# Side-chain swaps in a minibinder for dihydroneopterin aldolase

The target is 7,8-dihydroneopterin aldolase from Deinococcus.

Target sequence: MNSRVVLQGLEFFARHGVFAAETELGARFVVDAELHYPFADLNDDLSGAVNYAEAYALIAQLVTQERFDLIETLAARIARGLLAAHLPLQRVTVRVHKPAAPVAGIFRDIYAELTLDRETQSA

Starting binder sequence: MVKFTKELLVKIIKAAGLREPGAKEKVVEDQADFALKKYKKKGPKSEVAVYLELNYIRFEPYFN

Folding the sequences together gives this model.
């Protein structure tokens, strides 16, 4: 399956991290979410699709109303939350970017990426 | 060694995105005042100073 909707470059201000100054002063976080589900059987009807406004709202809630030490943990929480809330999803890829990461160096970005498949059980 | 002024901190905050998306200028200035106060209180070897200096170096090319 190659069909997906991508929420790209969702910007937030939040306090994730283990470095005291970034939790005290805050940091910019950027989230990408790839929502993989079939398009072939939608019949131009939202009921069979993933509502990306609701997906955005869930991501925003998790990023701004919870706090984690690791962006890996945040990425995993977002991926699991999206799969749980959106039954049509078969796979989700989440990237959590931390461009202001307190790492000595010159770089464009640091991010964590997780791809999670919906579990399938044999009947 | 970087000497942080309020004006420099406003530039860092805007370029690094250390404020709410879409924040008005007053919110950015309030964040800069807060950062400056923490920097002055904790001093130039503090974790606050390190964080501000790293973001200054990284985002200086993007100052407006």
């Amino acid at each position: 399956m190659n069909s997906r909707v991508v929420l790209q470059g969702l910007e937030f201000f939040a306090r994730h991290g283990v470095f005291a100054a970034e939790t005290e002063l805050g940091a910019r976080f950027v989230v990408d979410a790839e929502l993989h589900y079939p398009f072939a059987d939608l019949n131009d009807d939202l009921s069979g699709a993933v509502n990306y406004a609701e997906a955005y709202a869930l991501i925003a809630q998790l990023v701004t109303q919870e706090r984690f030490d690791l962006i890996e943990t945040l990425a995993a929480r977002i991926a699991r939350g999206l799969l749980a809330a959106h039954l049509p999803l078969q796979r989700v890829t989440v990237r959590v970017h931390k461009p202001a990461a307190p790492v000595a160096g010159i770089f464009r970005d640091i991010y964590a990426e997780l791809t999670l498949d919906r579990e399938t059980q044999s009947a | 060694m970087v000497k942080f002024t309020k004006e420099l901190l406003v530039k860092i905050i805007k370029a690094a995105g250390l404020r709410e998306p879409g924040a008005k200028e007053k919110v950015v200035e309030d964040q800069a005042d807060f950062a400056l106060k923490k920097y002055k209180k904790k001093g130039p070897k503090s974790e606050v100073a390190v964080y501000l200096e790293l973001n200054y170096i990284r985002f200086e090319p993007y100052f407006n």

Every structure described here, and every gain or loss, is a computational estimate rather than a measurement.

## 1. Leu18Ile

The binder's loop residue Leu18 only grazes target Phe13, Gly26, Ala27, Arg28 and Ala100. What does Leu18Ile do?

The mutant is less likely to bind, by the model, so the starting design remains the parent sequence. Ile18 packs against target Gly26, and binder Asn55 against target Ala100. These added contacts do not explain the decline.

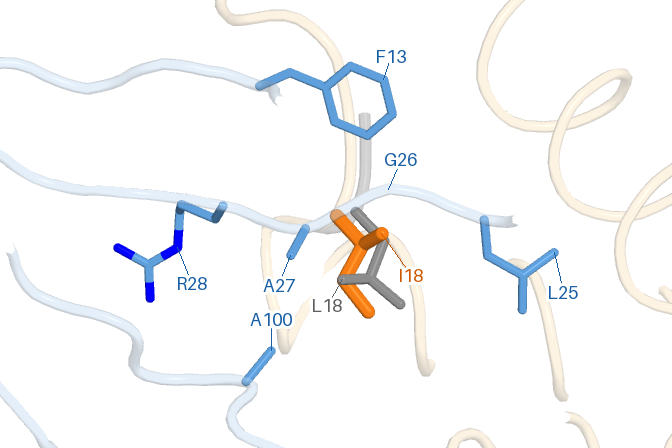
Leu18Ile near target Gly26, Ala27 and Arg28, with the old side chain gray, the new one orange and target residues blue. Throughout, dashed lines are the polar contacts of just the one model drawn; the text goes by what most predictions agree on, which may be fewer bonds.

## 2. Arg19Ala/Arg58Met

Binder Arg19, in the loop, brushes target Phe13. Arg58, in helix 3, hydrogen-bonds to the backbone of target Ala101 and Val103 and rests on Phe107. How does Arg19Ala/Arg58Met fare?

Binding becomes far less likely in the model, and both swaps are dropped. No reliable pose emerges. Methionine cannot replace arginine's hydrogen bonds, a plausible cause, though neither swap is tested alone.

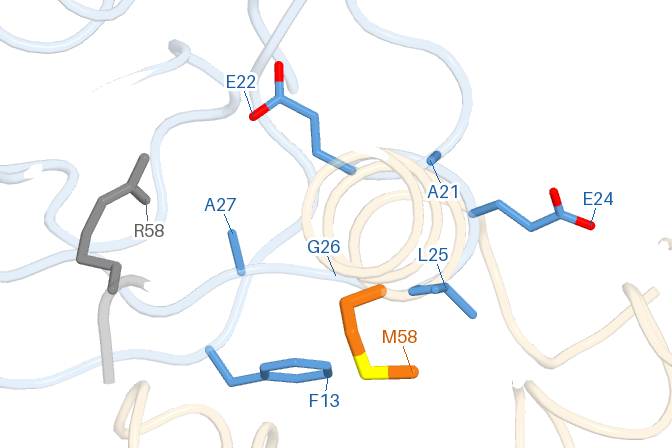
Arg58Met, with the mutant laid onto the parent's pose and target Phe13, Glu24 and Leu25 among the residues drawn.

## 3. Glu20Ser/Leu54Ile

The binder's loop residue Glu20 lies against target Phe13, and Leu54 in helix 3 covers target Pro102, Val103 and Ala104. What follows from Glu20Ser/Leu54Ile?

The model rates this mutant less likely to bind, and the parent sequence stays. Ile54 keeps the same partners, but Ser20 hardly reaches the target's Phe13. Serine may be too short, or isoleucine's branching may suit the helix less well.

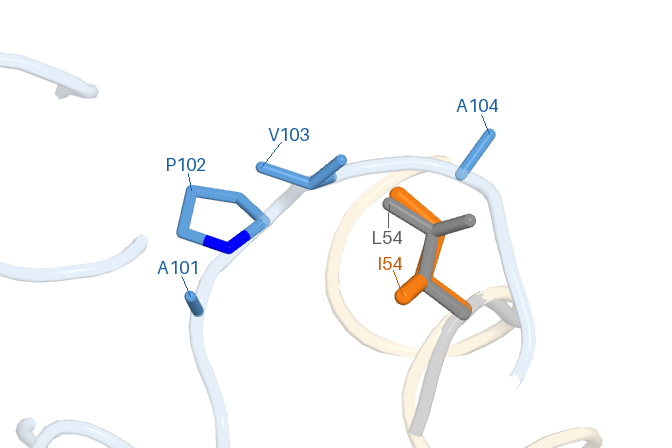
Leu54Ile beside target Ala101, Pro102, Val103 and Ala104.

## 4. Lys38Gln/Asn55Leu

Binder Lys38, in helix 2, packs against target Glu24 and forms a salt bridge with it. Asn55, in helix 3, skims target Ala100. What is the effect of Lys38Gln/Asn55Leu?

This pair is more likely to bind, by the model, and becomes the parent sequence. Gln38 still meets target Glu24, without the salt bridge, and Leu55 settles on Ala100. Binder Arg58 trades its backbone bond from target Val103 to Phe107, and binder Pro61 gains target Ile106. Leucine may suit this nonpolar loop better, but the swaps share the credit.

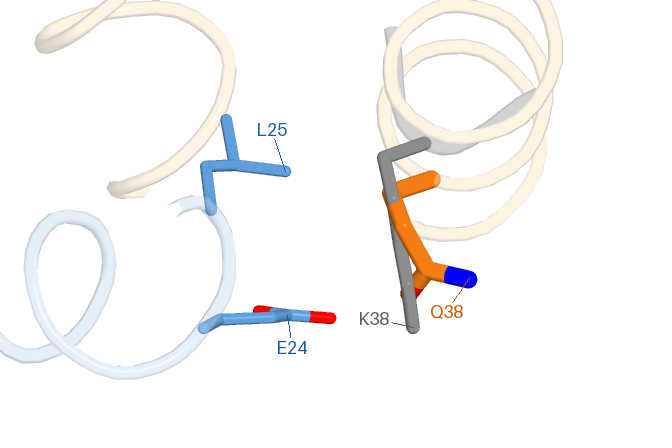
Lys38Gln beside target Glu24 and Leu25.

## 5. Glu20Asn/Ala35Tyr

Binder Glu20 contacts target Phe13, while Ala35 in helix 2 just reaches target Leu25. What happens with Glu20Asn/Ala35Tyr?

The predicted likelihood of binding falls sharply, and neither swap is kept. Tyr35 packs against target Leu25 and bonds to its backbone, but binder Gln31 loses its own bond there. Asn20 makes little contact with target Phe13, and binder Pro21 leaves target Phe12. The bulky tyrosine may disturb its neighbours' fit.

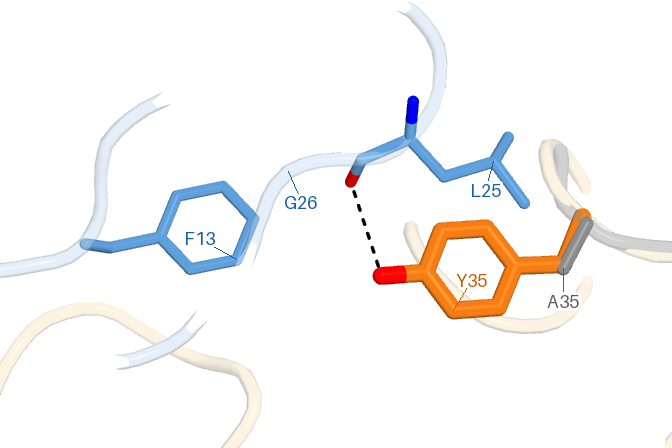
Ala35Tyr with target Phe13, Leu25 and Gly26.

## 6. Val50Tyr

Binder Val50, in helix 3, sits against target Phe19. What does Val50Tyr change?

By the model, the mutant is more likely to bind, and it takes over as the parent sequence. Tyr50 also meets target Phe19, probably offering that ring a broader surface. Binder Gly17 gains a backbone-to-backbone hydrogen bond with target Arg28, and binder Leu18 packs on target Ala27. A few contacts go, including binder Tyr51's bond to target Gly26.

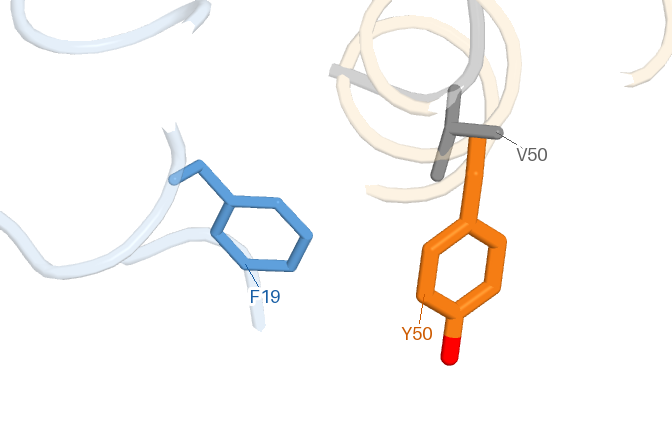
Val50Tyr beside target Phe19.

## 7. Pro21Val/Ala35Tyr

The binder's loop residue Pro21 rests on target Glu11 and Phe12, and Ala35 now packs against target Leu25. How does Pro21Val/Ala35Tyr compare?

It is less likely to bind in the model and is set aside. Val21 uses its backbone to bond to target Glu11 but gives up Phe12. Tyr35 keeps target Leu25 and bonds to the Gly26 backbone, while binder Gln31 again loses its bond. Losing proline's rigidity or adding tyrosine's bulk could be responsible.

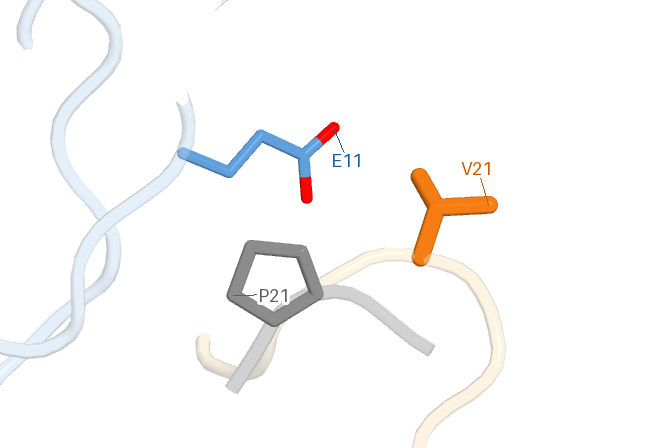
Pro21Val beside target Glu11, with the old binder laid onto the new pose.

## 8. Leu18Tyr/Glu20Pro

In the binder's loop, Leu18 contacts target Ala27 and Glu20 contacts target Phe13. What comes of Leu18Tyr/Glu20Pro?

The model finds binding much less likely, so the parent sequence is unchanged. Both new residues make only glancing contact, and binder Gln31's bond to target Leu25 disappears. A large ring and a constrained backbone together may reshape the loop.

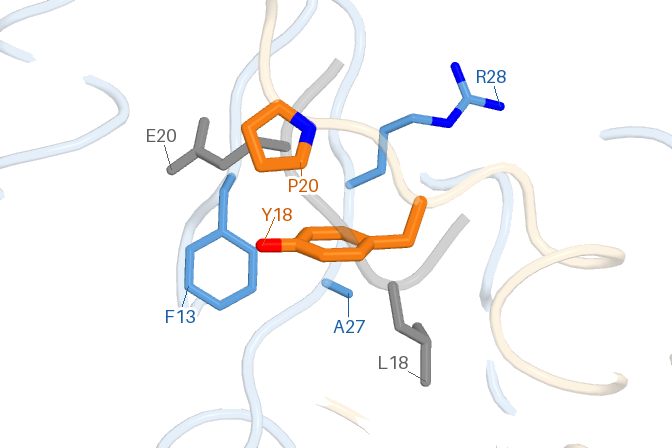
Leu18Tyr/Glu20Pro near target Phe13, Ala27 and Arg28, with the old binder laid onto the new pose.

## 9. Ala35Tyr

Binder Ala35 lies against target Leu25. What does Ala35Tyr do by itself?

Alone, it leaves the binder less likely to bind, by the model, and is not retained. Tyr35 touches target Leu25, but binder Gln31 loses its bond to that residue, as in every Tyr35 mutant so far. Binder Gly17's bond to target Arg28 also rearranges. The position probably has too little room for tyrosine.

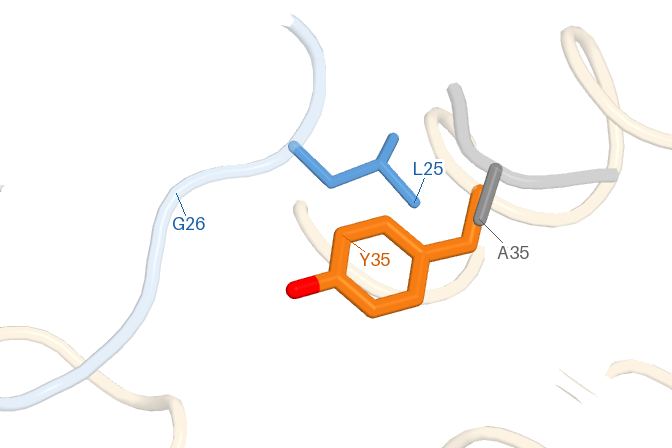
Ala35Tyr beside target Leu25 and Gly26.

## 10. Glu20Ala/Tyr51Phe

Binder Glu20 meets target Phe13, and Tyr51 in helix 3 nestles among target Phe19, Ala21, Glu22, Leu25 and Pro102. Where does Glu20Ala/Tyr51Phe stand?

The modelled chance of binding drops, and the parent sequence stays. Both new residues keep the old partners, so the contacts offer no explanation. The missing carboxylate or hydroxyl may matter, but this pair cannot show which.

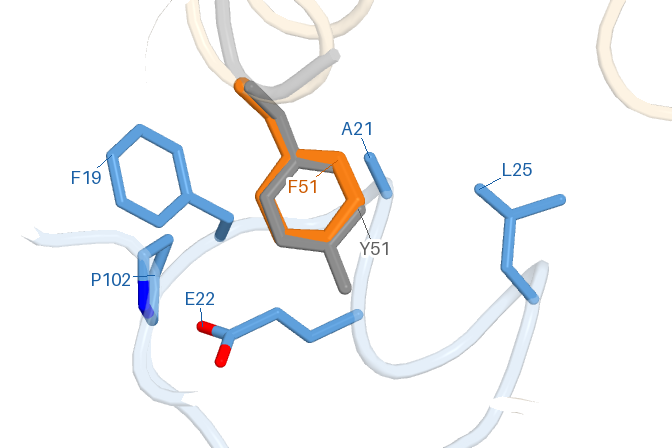
Tyr51Phe among target Phe19, Ala21, Glu22, Leu25 and Pro102.

## 11. Glu47Trp/Leu55Ile

In helix 3, binder Glu47 packs against target Phe19 and Ala20 and hydrogen-bonds to the backbone of Ala20 and Ala21. Binder Leu55 now touches target Pro102. What results from Glu47Trp/Leu55Ile?

This mutant is far less likely to bind, according to the model, and is discarded. Trp47 merely brushes target Ala21, and Ile55 shifts to target Ala100. Glutamate can accept hydrogen bonds from the start of a target helix, which tryptophan cannot. That loss may contribute, alongside the changed shape at position 55.

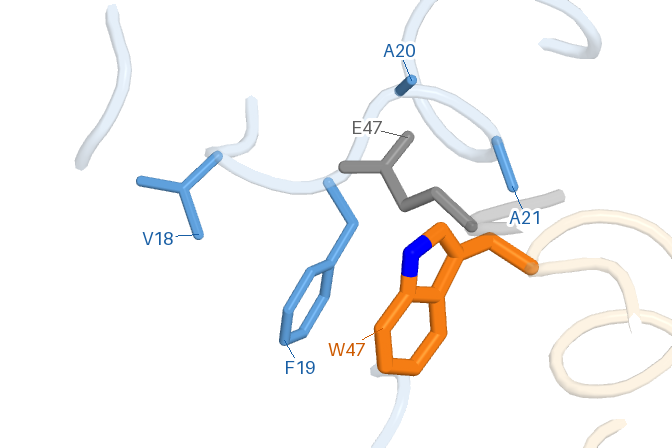
Glu47Trp near target Val18, Phe19, Ala20 and Ala21.

## 12. Gln38Leu

Binder Gln38, in helix 2, now scarcely contacts target Glu24. What does Gln38Leu bring?

Binding is more likely, by the model, and this mutant becomes the parent sequence. Leu38 packs against target Glu24 and Leu25, although binder Lys42 loses its salt bridge to that glutamate. Nonpolar packing appears to count for more here than charge pairing.

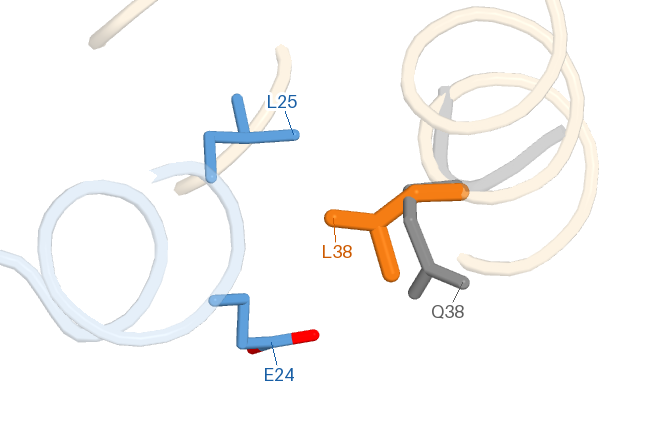
Gln38Leu beside target Glu24 and Leu25.

## 13. Leu55Phe

Binder Leu55, in helix 3, rests against target Pro102. How does Leu55Phe turn out?

The swap makes binding far less likely in the model, so leucine stays. Phe55 contacts target Ala100 instead, and binder Tyr51 and Leu54 both lose target Phe19. The larger ring probably nudges the helix out of position, suggesting that shape matters here as well as hydrophobicity.

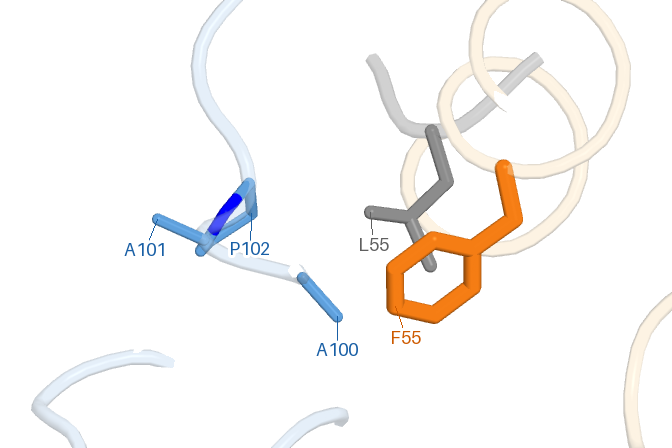
Leu55Phe beside target Ala100, Ala101 and Pro102.

## 14. Arg19Asn/Phe59Trp

The binder's Arg19 grazes target Phe13, and its Phe59, in helix 3, packs against target Ala100. What does Arg19Asn/Phe59Trp do?

By the model, the pair is much less likely to bind, and it is dropped. Asn19 remains peripheral, and Trp59 only skims target Pro99. Binder Arg58 loses its bond to that proline's backbone, and binder Gln31 its bond to target Leu25. Tryptophan may be too large, though its effect is not isolated.

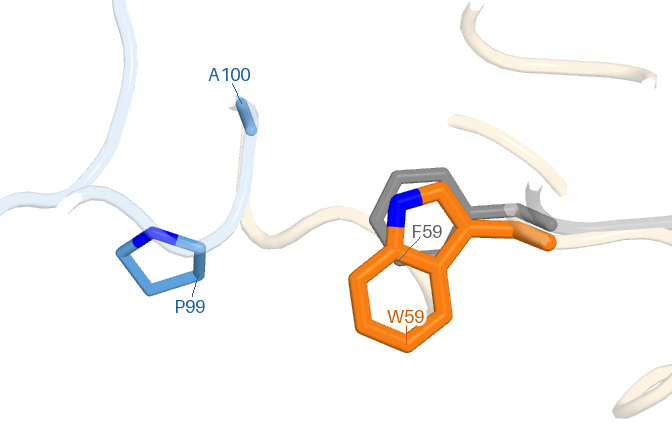
Phe59Trp beside target Pro99 and Ala100.

## 15. Ala16Glu/Val48Glu

Binder Ala16, in helix 1, lightly touches target Ala100, as Val48 in helix 3 does target Ala21. What follows Ala16Glu/Val48Glu?

The predicted chance of binding plunges, leaving the parent sequence in place. Glu16 gains hydrogen bonds with target Arg28 and packs on Ala27 and Ala100. Glu48 meets target Ala21 but sits near the like-charged Glu24, and binder Arg58 loses its bond to target Ala101. Repulsion, or the cost of burying charge, may outweigh the new bonds.

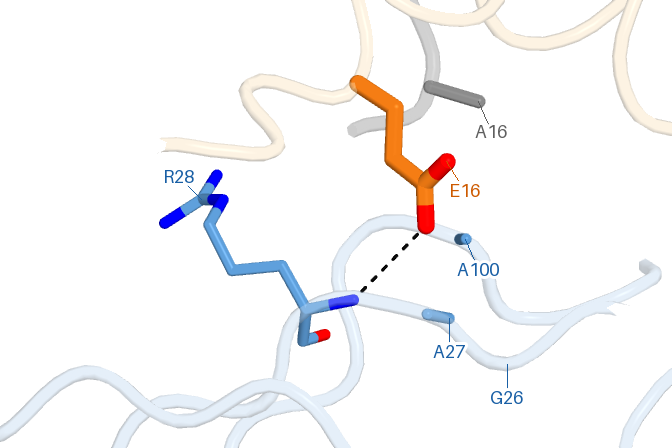
Ala16Glu near target Gly26, Ala27, Arg28 and Ala100.

## 16. Arg19Phe/Lys42Phe

Binder Arg19 still only brushes target Phe13, and Lys42 in helix 2 has no lasting target contact. What is the effect of Arg19Phe/Lys42Phe?

The mutant is more likely to bind, by the model, and both swaps are kept. Neither phenylalanine engages the target more than the residue it replaces. Binder Phe34 gains target Glu24 and binder Ala35 gains target Leu25, while binder Tyr51 loses that leucine. Any benefit seems indirect, and the contacts leave it unexplained.

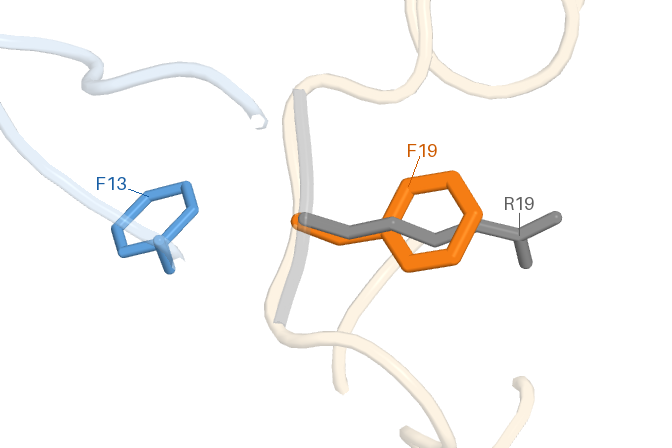
Arg19Phe beside target Phe13.

## What this target wants from a binder

The best design carries Arg19Phe/Lys38Leu/Lys42Phe/Val50Tyr/Asn55Leu. The model places it confidently and rates it far more likely to bind than the starting design.

Final binder sequence: MVKFTKELLVKIIKAAGLFEPGAKEKVVEDQADFALKLYKKFGPKSEVAYYLELLYIRFEPYFN

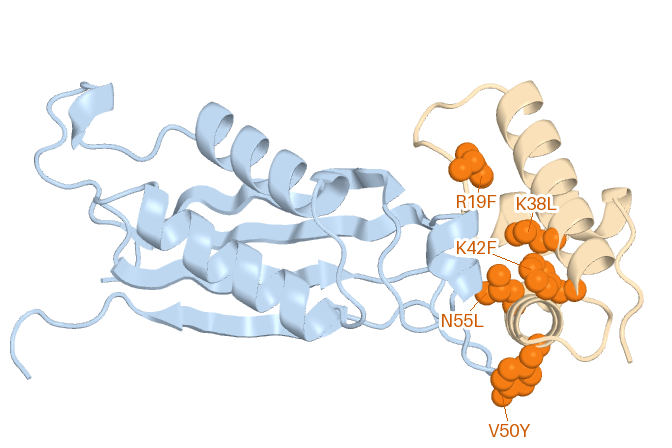
The whole final complex, with the target pale blue, the binder pale orange and side chains that differ from the start as orange spheres.

The predictions favor a largely nonpolar helix 3. Binder Tyr50, Tyr51 and Leu54 gather around target Phe19, with an aromatic ring preferred to valine at 50. Binder Leu55 fits against target Pro102, and Phe59 against target Ala100. In helix 2, the model favors a small residue at 35 and leucine at 38, which join Phe34 against target Leu25.

Polar anchors mostly address the target's backbone. Binder Arg58 bonds to target Pro99, Ala101, Phe107 and Arg108, binder Glu47 to target Ala20, and binder Gln31 to target Leu25. In the binder's loop, Gly17 pairs with target Arg28, while Leu18, Glu20 and Pro21 pack on target Ala27, Phe13 and Phe12, respectively. These residues look worth keeping, although the evidence comes mostly from contacts and paired swaps.

The clearest predicted penalties, each from a single swap, are isoleucine at binder position 18, tyrosine at 35 and phenylalanine at 55. Paired swaps also argue against tryptophan at 47 or 59 and added negative charge near target Glu24.